Side-chain changes in an antibody Fv modelled against a molybdopterin synthase sulfur carrier subunit

The target was the molybdopterin synthase sulfur carrier subunit of a Rhodothermaceae bacterium: MLSFKIQLYSVLKSKLKAESVDLETQPGITVSEFLDLACEQYPAMAPYRSVMRLAVNQTYSRDSSIIQDGDEIAIITPVSGG

The starting binder was an antibody Fv: VH: EVQLVQSGAEVKKPGASVKVSCKASGYTLTSYAIHWVRQAPGQGLEWIGGINELFDKIIYRRKFQGRVTMTADTSTSTVYMELSSLRSEDTAVYYCARRFRHYFDYWGQGTLVTVSS VL: DVQVTQSPSSLSASVGDRVTITCRSSQSALDIDGIDALSWYLHKPGKAPQLLIYEASDRASGVPDRFSGSGSGTDFTLTISSLQPEDFATYYCMQEKGGRFTFGQGTKVEIK

This is the structural model for those sequences.
Amino acid sequence: MLSFKIQLYSVLKSKLKAESVDLETQPGITVSEFLDLACEQYPAMAPYRSVMRLAVNQTYSRDSSIIQDGDEIAIITPVSGG
Amino acid sequence: EVQLVQSGAEVKKPGASVKVSCKASGYTLTSYAIHWVRQAPGQGLEWIGGINELFDKIIYRRKFQGRVTMTADTSTSTVYMELSSLRSEDTAVYYCARRFRHYFDYWGQGTLVTVSS
Amino acid sequence: DVQVTQSPSSLSASVGDRVTITCRSSQSALDIDGIDALSWYLHKPGKAPQLLIYEASDRASGVPDRFSGSGSGTDFTLTISSLQPEDFATYYCMQEKGGRFTFGQGTKVEIK
Repeated sequence: MLSFKIQLYSVLKSKLKAESVDLETQPGITVSEFLDLACEQYPAMAPYRSVMRLAVNQTYSRDSSIIQDGDEIAIITPVSGG
Repeated sequence: EVQLVQSGAEVKKPGASVKVSCKASGYTLTSYAIHWVRQAPGQGLEWIGGINELFDKIIYRRKFQGRVTMTADTSTSTVYMELSSLRSEDTAVYYCARRFRHYFDYWGQGTLVTVSS
Repeated sequence: DVQVTQSPSSLSASVGDRVTITCRSSQSALDIDGIDALSWYLHKPGKAPQLLIYEASDRASGVPDRFSGSGSGTDFTLTISSLQPEDFATYYCMQEKGGRFTFGQGTKVEIK
């Protein structure tokens, strides 16, 4: 199990009433799978899934990229909305 | 298990209106925009517009502005597209599609609308 | 207004051939985050369109490895590395910009 602190911004920060949340995952999961697990564990995120992107080490990452141990994670909801 | 199931084929006369439904299942309707795309015989795909309940936004392609209305009924997980003042050029298969970011990940089966005198 | 042009408009090819289809846009598909808002669809008569590629190069779930997408900005390519009988279809690229969507005119692929 890998452990991550997920930084939150804008609407997610407000909805979860937190600056960050924790998520544990298996090694080798993709960015897309990470987002799915986050929405599963924190249902308040789920309505925004279709507009989410993951920033990994301060850079937006492709869905197929693999999350590494020690990665700095933020979930971003672009202002343009869906 | 995401599904978009559309209403059946319609035959209309010029000047009439048609209202096509798209029932969503396997996800929460209000979390994704639904867009409409059509294909006239011998033509390519053409985007019509979309409705996003999460952000209270509706957008129509300019050429359809004034003739198209999109609505949603969240209690039945159904979106509707109504096209008025029908012309023979509106004969097409109409698809609903679910928006994810910049693309359409799931599509309805299509609804043939035929406009003939 | 965004204009999207595919090339060729149609082609005939044999099973096993490598097929390439190009898509050119009048305006960059890169969004503010540096992601290309360009996707590819397969459409067969009597069926709904099917997503193949999103964000220029990512394969949708269940799409075979023979389909690949490349390019960025204004010029994009869909490649089918070894054409199969079930790949007879019309292929479309689509660009999103400002909440609006534009399809290319389509490329009809016929199997000999």

Binder residues are marked HC (heavy chain) or LC (light chain) and numbered sequentially along each chain; unmarked residues belong to the target. All structures and outcomes described here were predicted by computation, and none was measured.

The site centred on the target stretch from P47 to R53, together with the loop from Y60 to D63 and the C-terminal tail. In the starting design, the HC loops covered P47 to V51 and reached G82, while acidic LC residues faced R53 and R62. Each mutant was made from and compared with the reference, meaning the best design up to that point.

The first mutant carried HC S31Y in CDR-H1, where the serine had rested against P47 and hydrogen-bonded through its backbone to S50. It was predicted to bind much more tightly and became the reference. The tyrosine lay across both A46 and P47, and HC F55 gained contact with Y48. Fuller coverage of this small nonpolar helical patch, in a way that suited tyrosine, probably contributed.

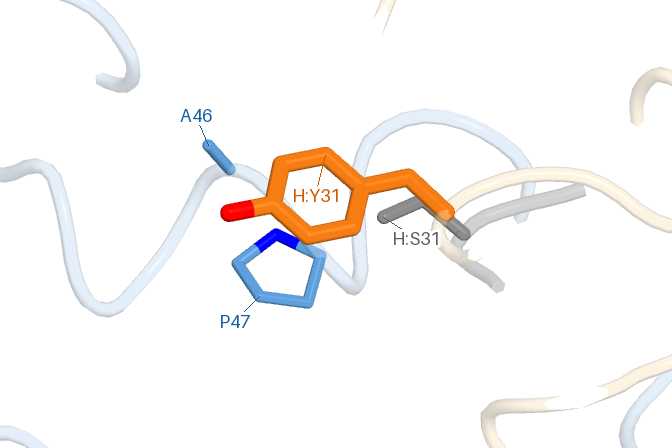
HC S31Y beside A46 and P47, with the old side chain in gray, the new one in orange and target residues in blue. The close-ups each come from a single predicted structure, whose polar contacts are dashed; the text follows the consensus of the predictions, so the two can differ.

HC Y32W altered the neighbouring tyrosine, which had leaned on S50. The calculation strongly disfavored it. No reliable binding pose emerged, so it can only be inferred that the bulkier indole fitted poorly beside S50.

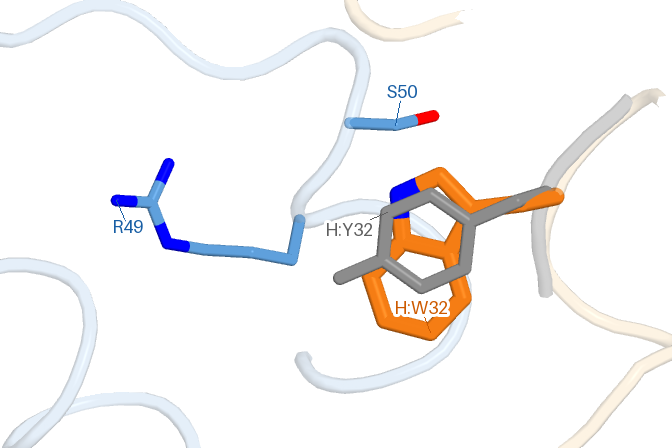
HC Y32W superimposed on the reference pose, with R49 and S50.

HC Y31F/R99H removed the hydroxyl from the ring over A46 and P47 and replaced a CDR-H3 arginine that had touched G82 and hydrogen-bonded to its backbone. This mutant was predicted to bind much more weakly. The Fv adopted a different pose, in which HC F31 met I76 and P78 and made a backbone hydrogen bond to Y60, while HC H99 found no lasting partner. Either change could have unsettled the original arrangement.

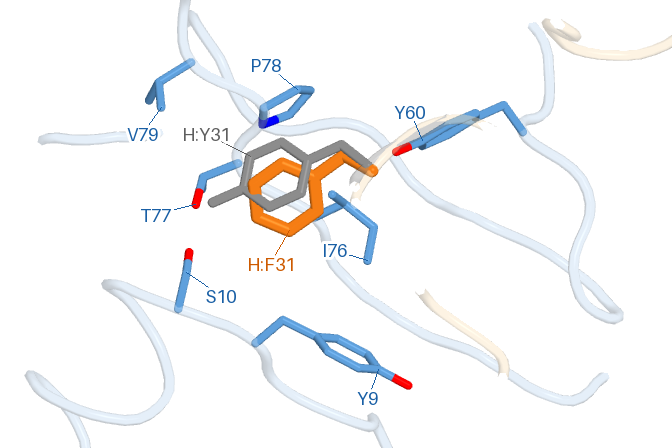
HC Y31F, with the earlier binder superimposed on the new pose, near Y9, S10, Y60 and I76 to V79.

HC R101Y was combined with LC D33Y. The CDR-H3 arginine had hydrogen-bonded to the backbones of S50 and M52 and formed a salt bridge with D63, but lay close to the like charges of R49 and R53. The CDR-L1 aspartate had touched and hydrogen-bonded to Y60. The pair was favored by the calculation, and both changes entered the reference. HC Y101 kept the backbone bonds, hydrogen-bonded to R49 and D63, and fitted against D63 and the stretch from S50 to R53. LC Y33 lay against R53 and Y60. Elsewhere, HC F55 reached S80, and LC E55 and LC D58 gained hydrogen bonds to R62 and S64, respectively, while LC I35 drew back from R53 and LC Y54 lost its bond to D63. A neutral, hydrogen-bonding ring at HC 101 plausibly relieved repulsion while filling the space between the arginines, although the effects of the two changes were not separated.

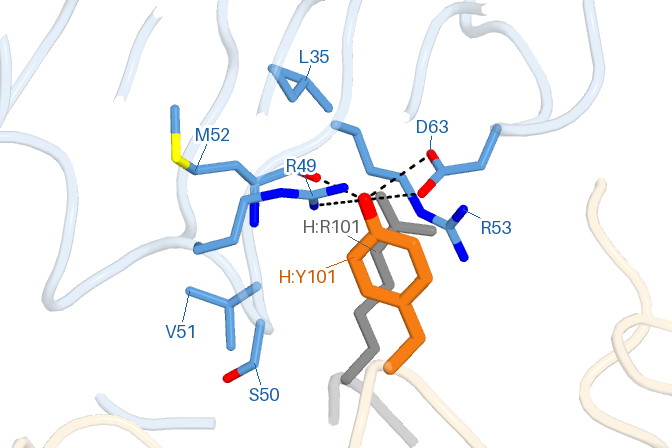
HC R101Y among L35, R49 to R53 and D63.

Another mutant joined HC Y31D to LC D58E. In this reference, HC Y31 covered A46 and P47 and made a backbone hydrogen bond to S50, while LC D58, in CDR-L2, paired with R62 and hydrogen-bonded to S64. The combination was predicted to be very harmful, and the Fv could not be placed with confidence. A carboxylate would be a poor match for alanine and proline, though the longer LC side chain may also have disturbed the pairing with R62.

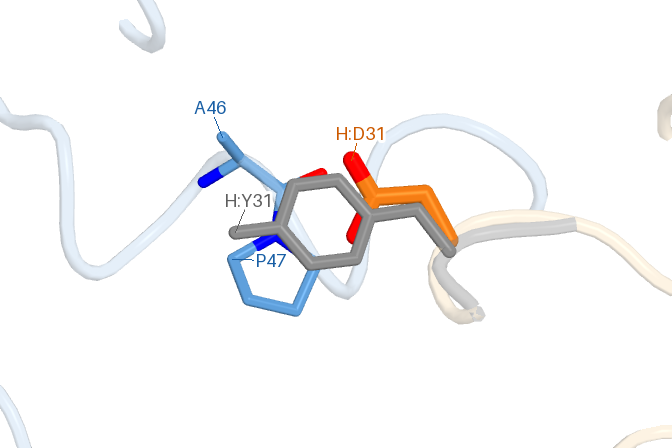
HC Y31D superimposed on the reference pose, with A46 and P47.

HC Y31M/Y101A replaced both the ring over A46 and P47 and the ring lodged between R49, R53 and D63. Predicted binding was much weaker, with no well-defined pose. Alanine could supply neither the bulk nor the hydroxyl of HC Y101, and flexible methionine may have been a poor substitute for HC Y31.

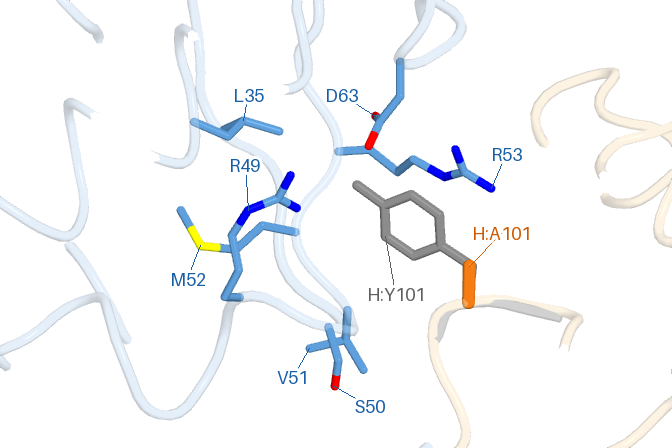
HC Y101A superimposed on the reference pose, with L35, R49 to R53 and D63.

HC F100E and LC S57E introduced acids in place of a CDR-H3 phenylalanine lying against R49 and S50 and a CDR-L2 serine hydrogen-bonded to R62. The mutant was heavily disfavored by the calculation, and its position on the target was uncertain. Although both acids had arginines nearby, charge attraction may have been unable to replace the packing of the phenyl ring.

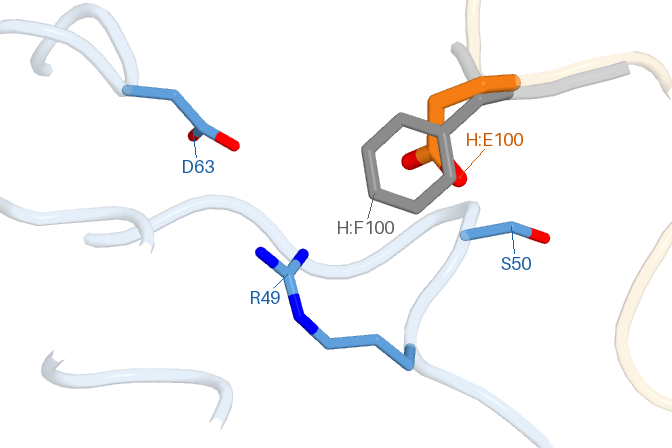
HC F100E superimposed on the reference pose, with R49, S50 and D63.

HC F100H changed the same ring beside R49 and S50, together with LC Y54W at a framework position that only grazed R62. This mutant was predicted to bind far more weakly. HC H100 touched S50 but no longer R49, and HC F55 lost S80. New contacts formed from LC W54 to D63, LC Y33 to P78 and LC I35 to R53, but they did not compensate. The smaller, more polar histidine may have covered R49 too poorly, though a cost from the tryptophan could not be excluded.

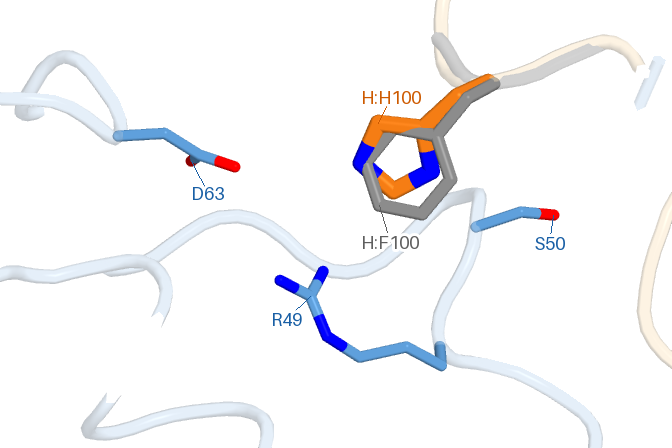
HC F100H beside R49, S50 and D63.

HC Y31F was then made alone, deleting only the hydroxyl of the tyrosine on A46 and P47. The change was predicted to be very harmful and left no dependable pose. An aromatic ring was thus apparently insufficient here. The contacts did not explain why, since the tyrosine's hydrogen bond to S50 had come from its backbone.

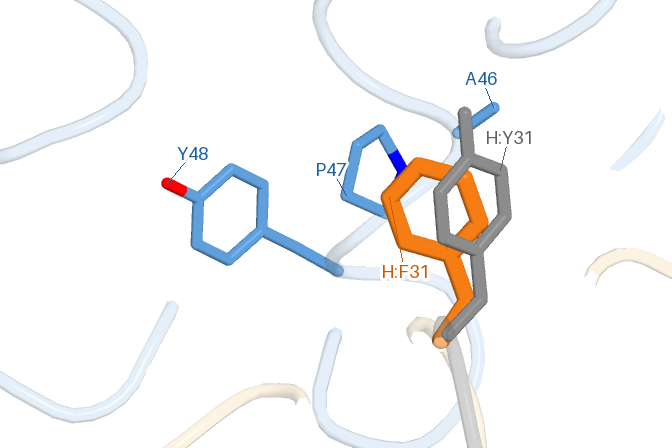
HC Y31F superimposed on the reference pose, with A46, P47 and Y48.

HC Y32M/Y101N exchanged the tyrosine resting on S50 and the tyrosine bonded to R49 and D63. The calculation disfavored it by a wide margin and settled on no clear complex. Asparagine can form hydrogen bonds but was probably too short to fill the same space, and the loss of the HC Y32 ring may have added to the cost.

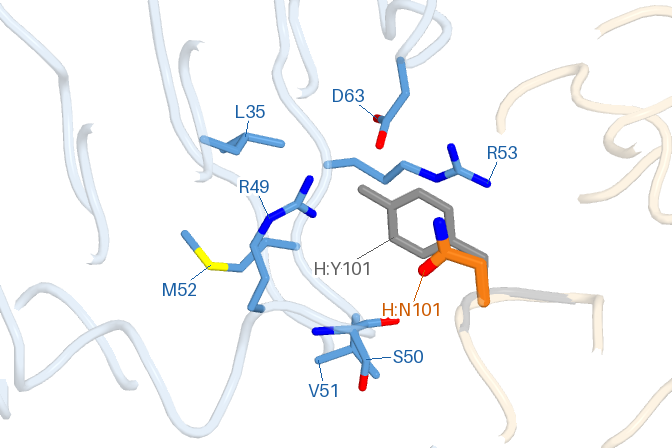
HC Y101N superimposed on the reference pose, with L35, R49 to R53 and D63.

In HC Y31D/R99Q, aspartate replaced the ring on A46 and P47, and glutamine replaced the arginine bonded to the G82 backbone. Much weaker binding was predicted, and no contacts could be assigned reliably. Since even phenylalanine had been poorly tolerated at HC 31, the aspartate might account for the result, leaving the importance of HC R99 unresolved.

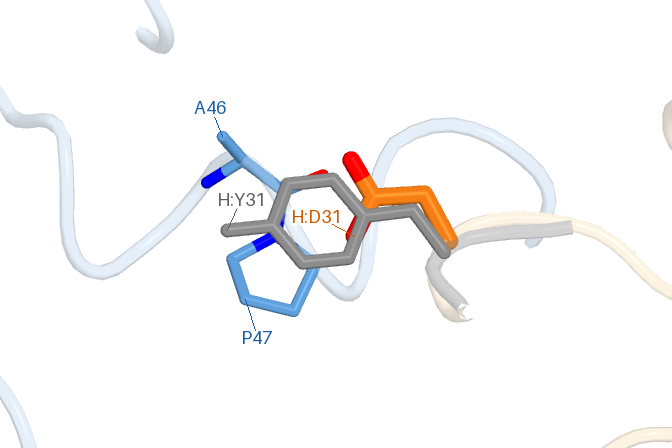
HC Y31D near A46 and P47, overlaid on the reference pose.

HC Y31W/Y101W enlarged both the ring covering A46 and P47 and the ring lying along S50 to R53. Together the changes were predicted to be severely harmful, and the pose was poorly determined. Tryptophan retains aromatic character but has a different outline and no hydroxyl, which suggested that at least one position depended on the shape or polarity of tyrosine.

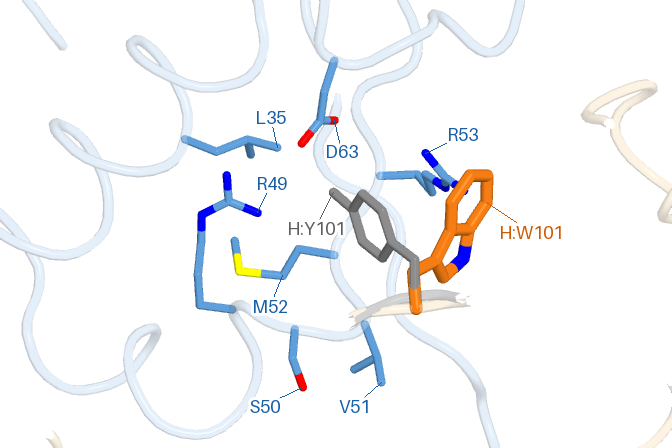
HC Y101W superimposed on the reference pose, with L35, R49 to R53 and D63.

HC F100E/Y101W altered adjacent CDR-H3 residues that between them had contacted R49 to R53 and D63. It was strongly disfavored by the calculation, which gave no trustworthy pose. A charge in place of one ring and extra bulk in the other probably spoiled the fit of the loop around S50.

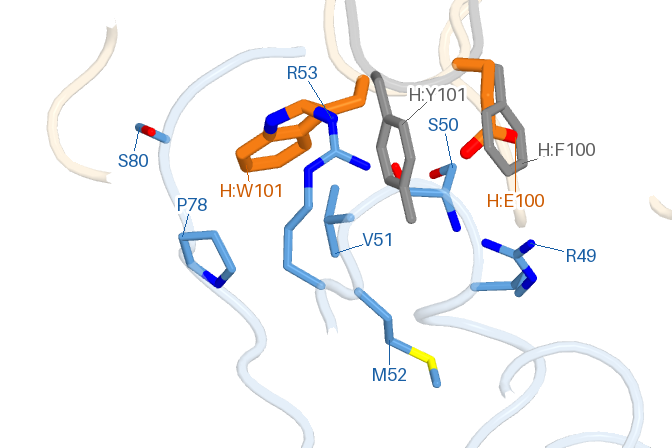
HC F100E/Y101W with R49 to R53, P78 and S80.

LC I35F/S57E replaced a CDR-L1 isoleucine that only brushed R53 and S61, along with the serine hydrogen-bonded to R62. The mutant was predicted to bind more tightly and became the reference. LC F35 spread over R53, Y60, S61 and R62, and LC E57 lay against R62 in a salt bridge. Further salt bridges linked LC D31 to R53 and LC E55 to R62. Better filling beside the loop and better charge pairing could both have helped. The result also pointed to HC F100E as the likelier liability in its earlier pairing with LC S57E.

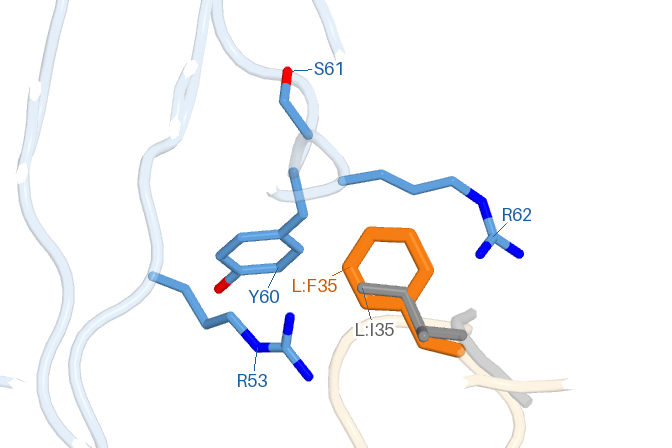
LC I35F beside R53, Y60, S61 and R62.

HC F100M was paired with LC E55L. The phenylalanine had rested on R49 and S50, and the CDR-L2 glutamate had formed salt bridges with R53 and R62. Binding was predicted to be far weaker. HC M100 kept the same partners, whereas LC L55 retained only the backbone hydrogen bond to R62. HC Y101 lost D63 and LC F35 lost R53, although LC Y54 now engaged D63 and HC H102 bonded to R53. Removing an acid between the target's arginines was a plausible cause, but the methionine may have contributed.

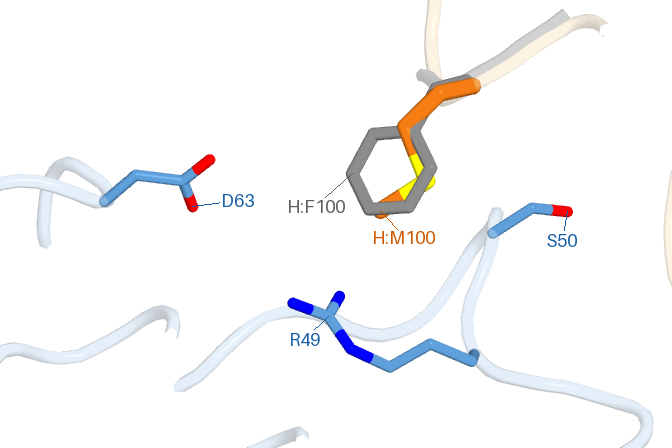
HC F100M beside R49, S50 and D63.

HC L54Y/Y101L changed a CDR-H2 leucine lying on P47 and Y48 and the tyrosine spanning R49 to R53 and D63. This mutant was predicted to bind more weakly. HC Y54 touched the same residues as before, but HC L101 kept only its backbone bond to S50 and contact with V51, and HC F55 lost V51 and S80. The cost most likely reflected leucine's shorter reach and lack of a hydroxyl, although neither change was tested alone.

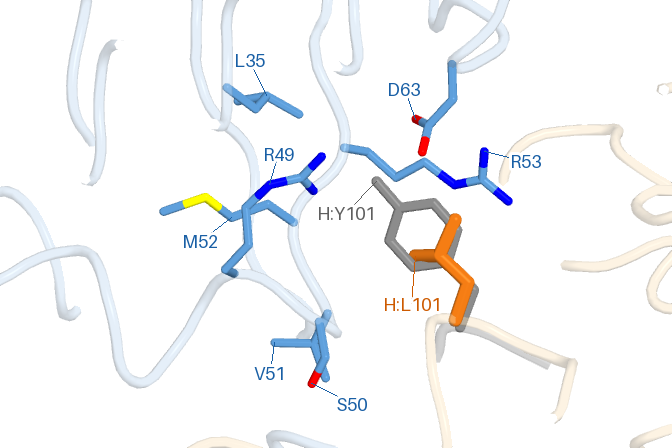
HC Y101L among L35, R49 to R53 and D63.

The best design overall carried HC S31Y/R101Y and LC D33Y/I35F/S57E. Its interface was modelled with confidence, and it was predicted to bind much more tightly than the starting design.

Its sequence was: VH: EVQLVQSGAEVKKPGASVKVSCKASGYTLTYYAIHWVRQAPGQGLEWIGGINELFDKIIYRRKFQGRVTMTADTSTSTVYMELSSLRSEDTAVYYCARRFYHYFDYWGQGTLVTVSS VL: DVQVTQSPSSLSASVGDRVTITCRSSQSALDIYGFDALSWYLHKPGKAPQLLIYEAEDRASGVPDRFSGSGSGTDFTLTISSLQPEDFATYYCMQEKGGRFTFGQGTKVEIK

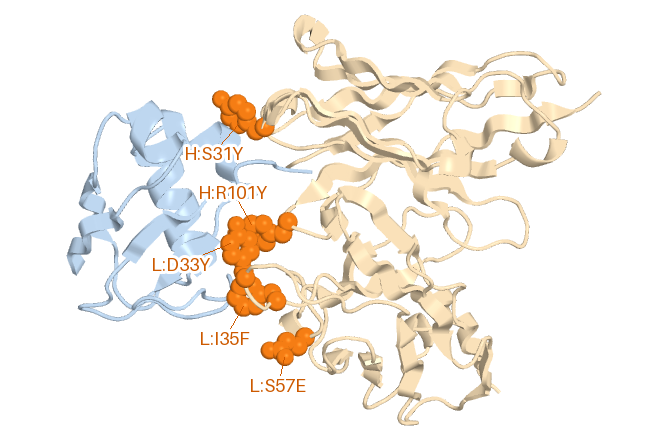
The final complex, with the target in pale blue, the binder in pale orange and side chains that differ from the start as orange spheres.

Taken together, the predictions favored a binder that covered A46 to R53 with well-fitted rings and met R53 and R62 with acids. The clearest preferences, supported by single changes, were for tyrosine at HC 31 over A46 and P47, and for tyrosine rather than tryptophan at HC 32 beside S50. Paired changes supported phenylalanine at HC 100, tyrosine at HC 101 to bond with R49 and D63, and aromatic residues at LC 33 and LC 35 against R53 and Y60. LC D31, LC E55, LC E57 and LC D58 supplied the complementary charge, while HC L54 and HC F55 provided nonpolar contact with P47, Y48 and V51. The calculation disfavored mutants that shrank, enlarged or acidified the rings at HC 31, 32, 100 or 101, as well as the one that removed the charge of LC E55. Even the conservative exchange of tyrosine for phenylalanine at HC 31 was predicted to be very harmful.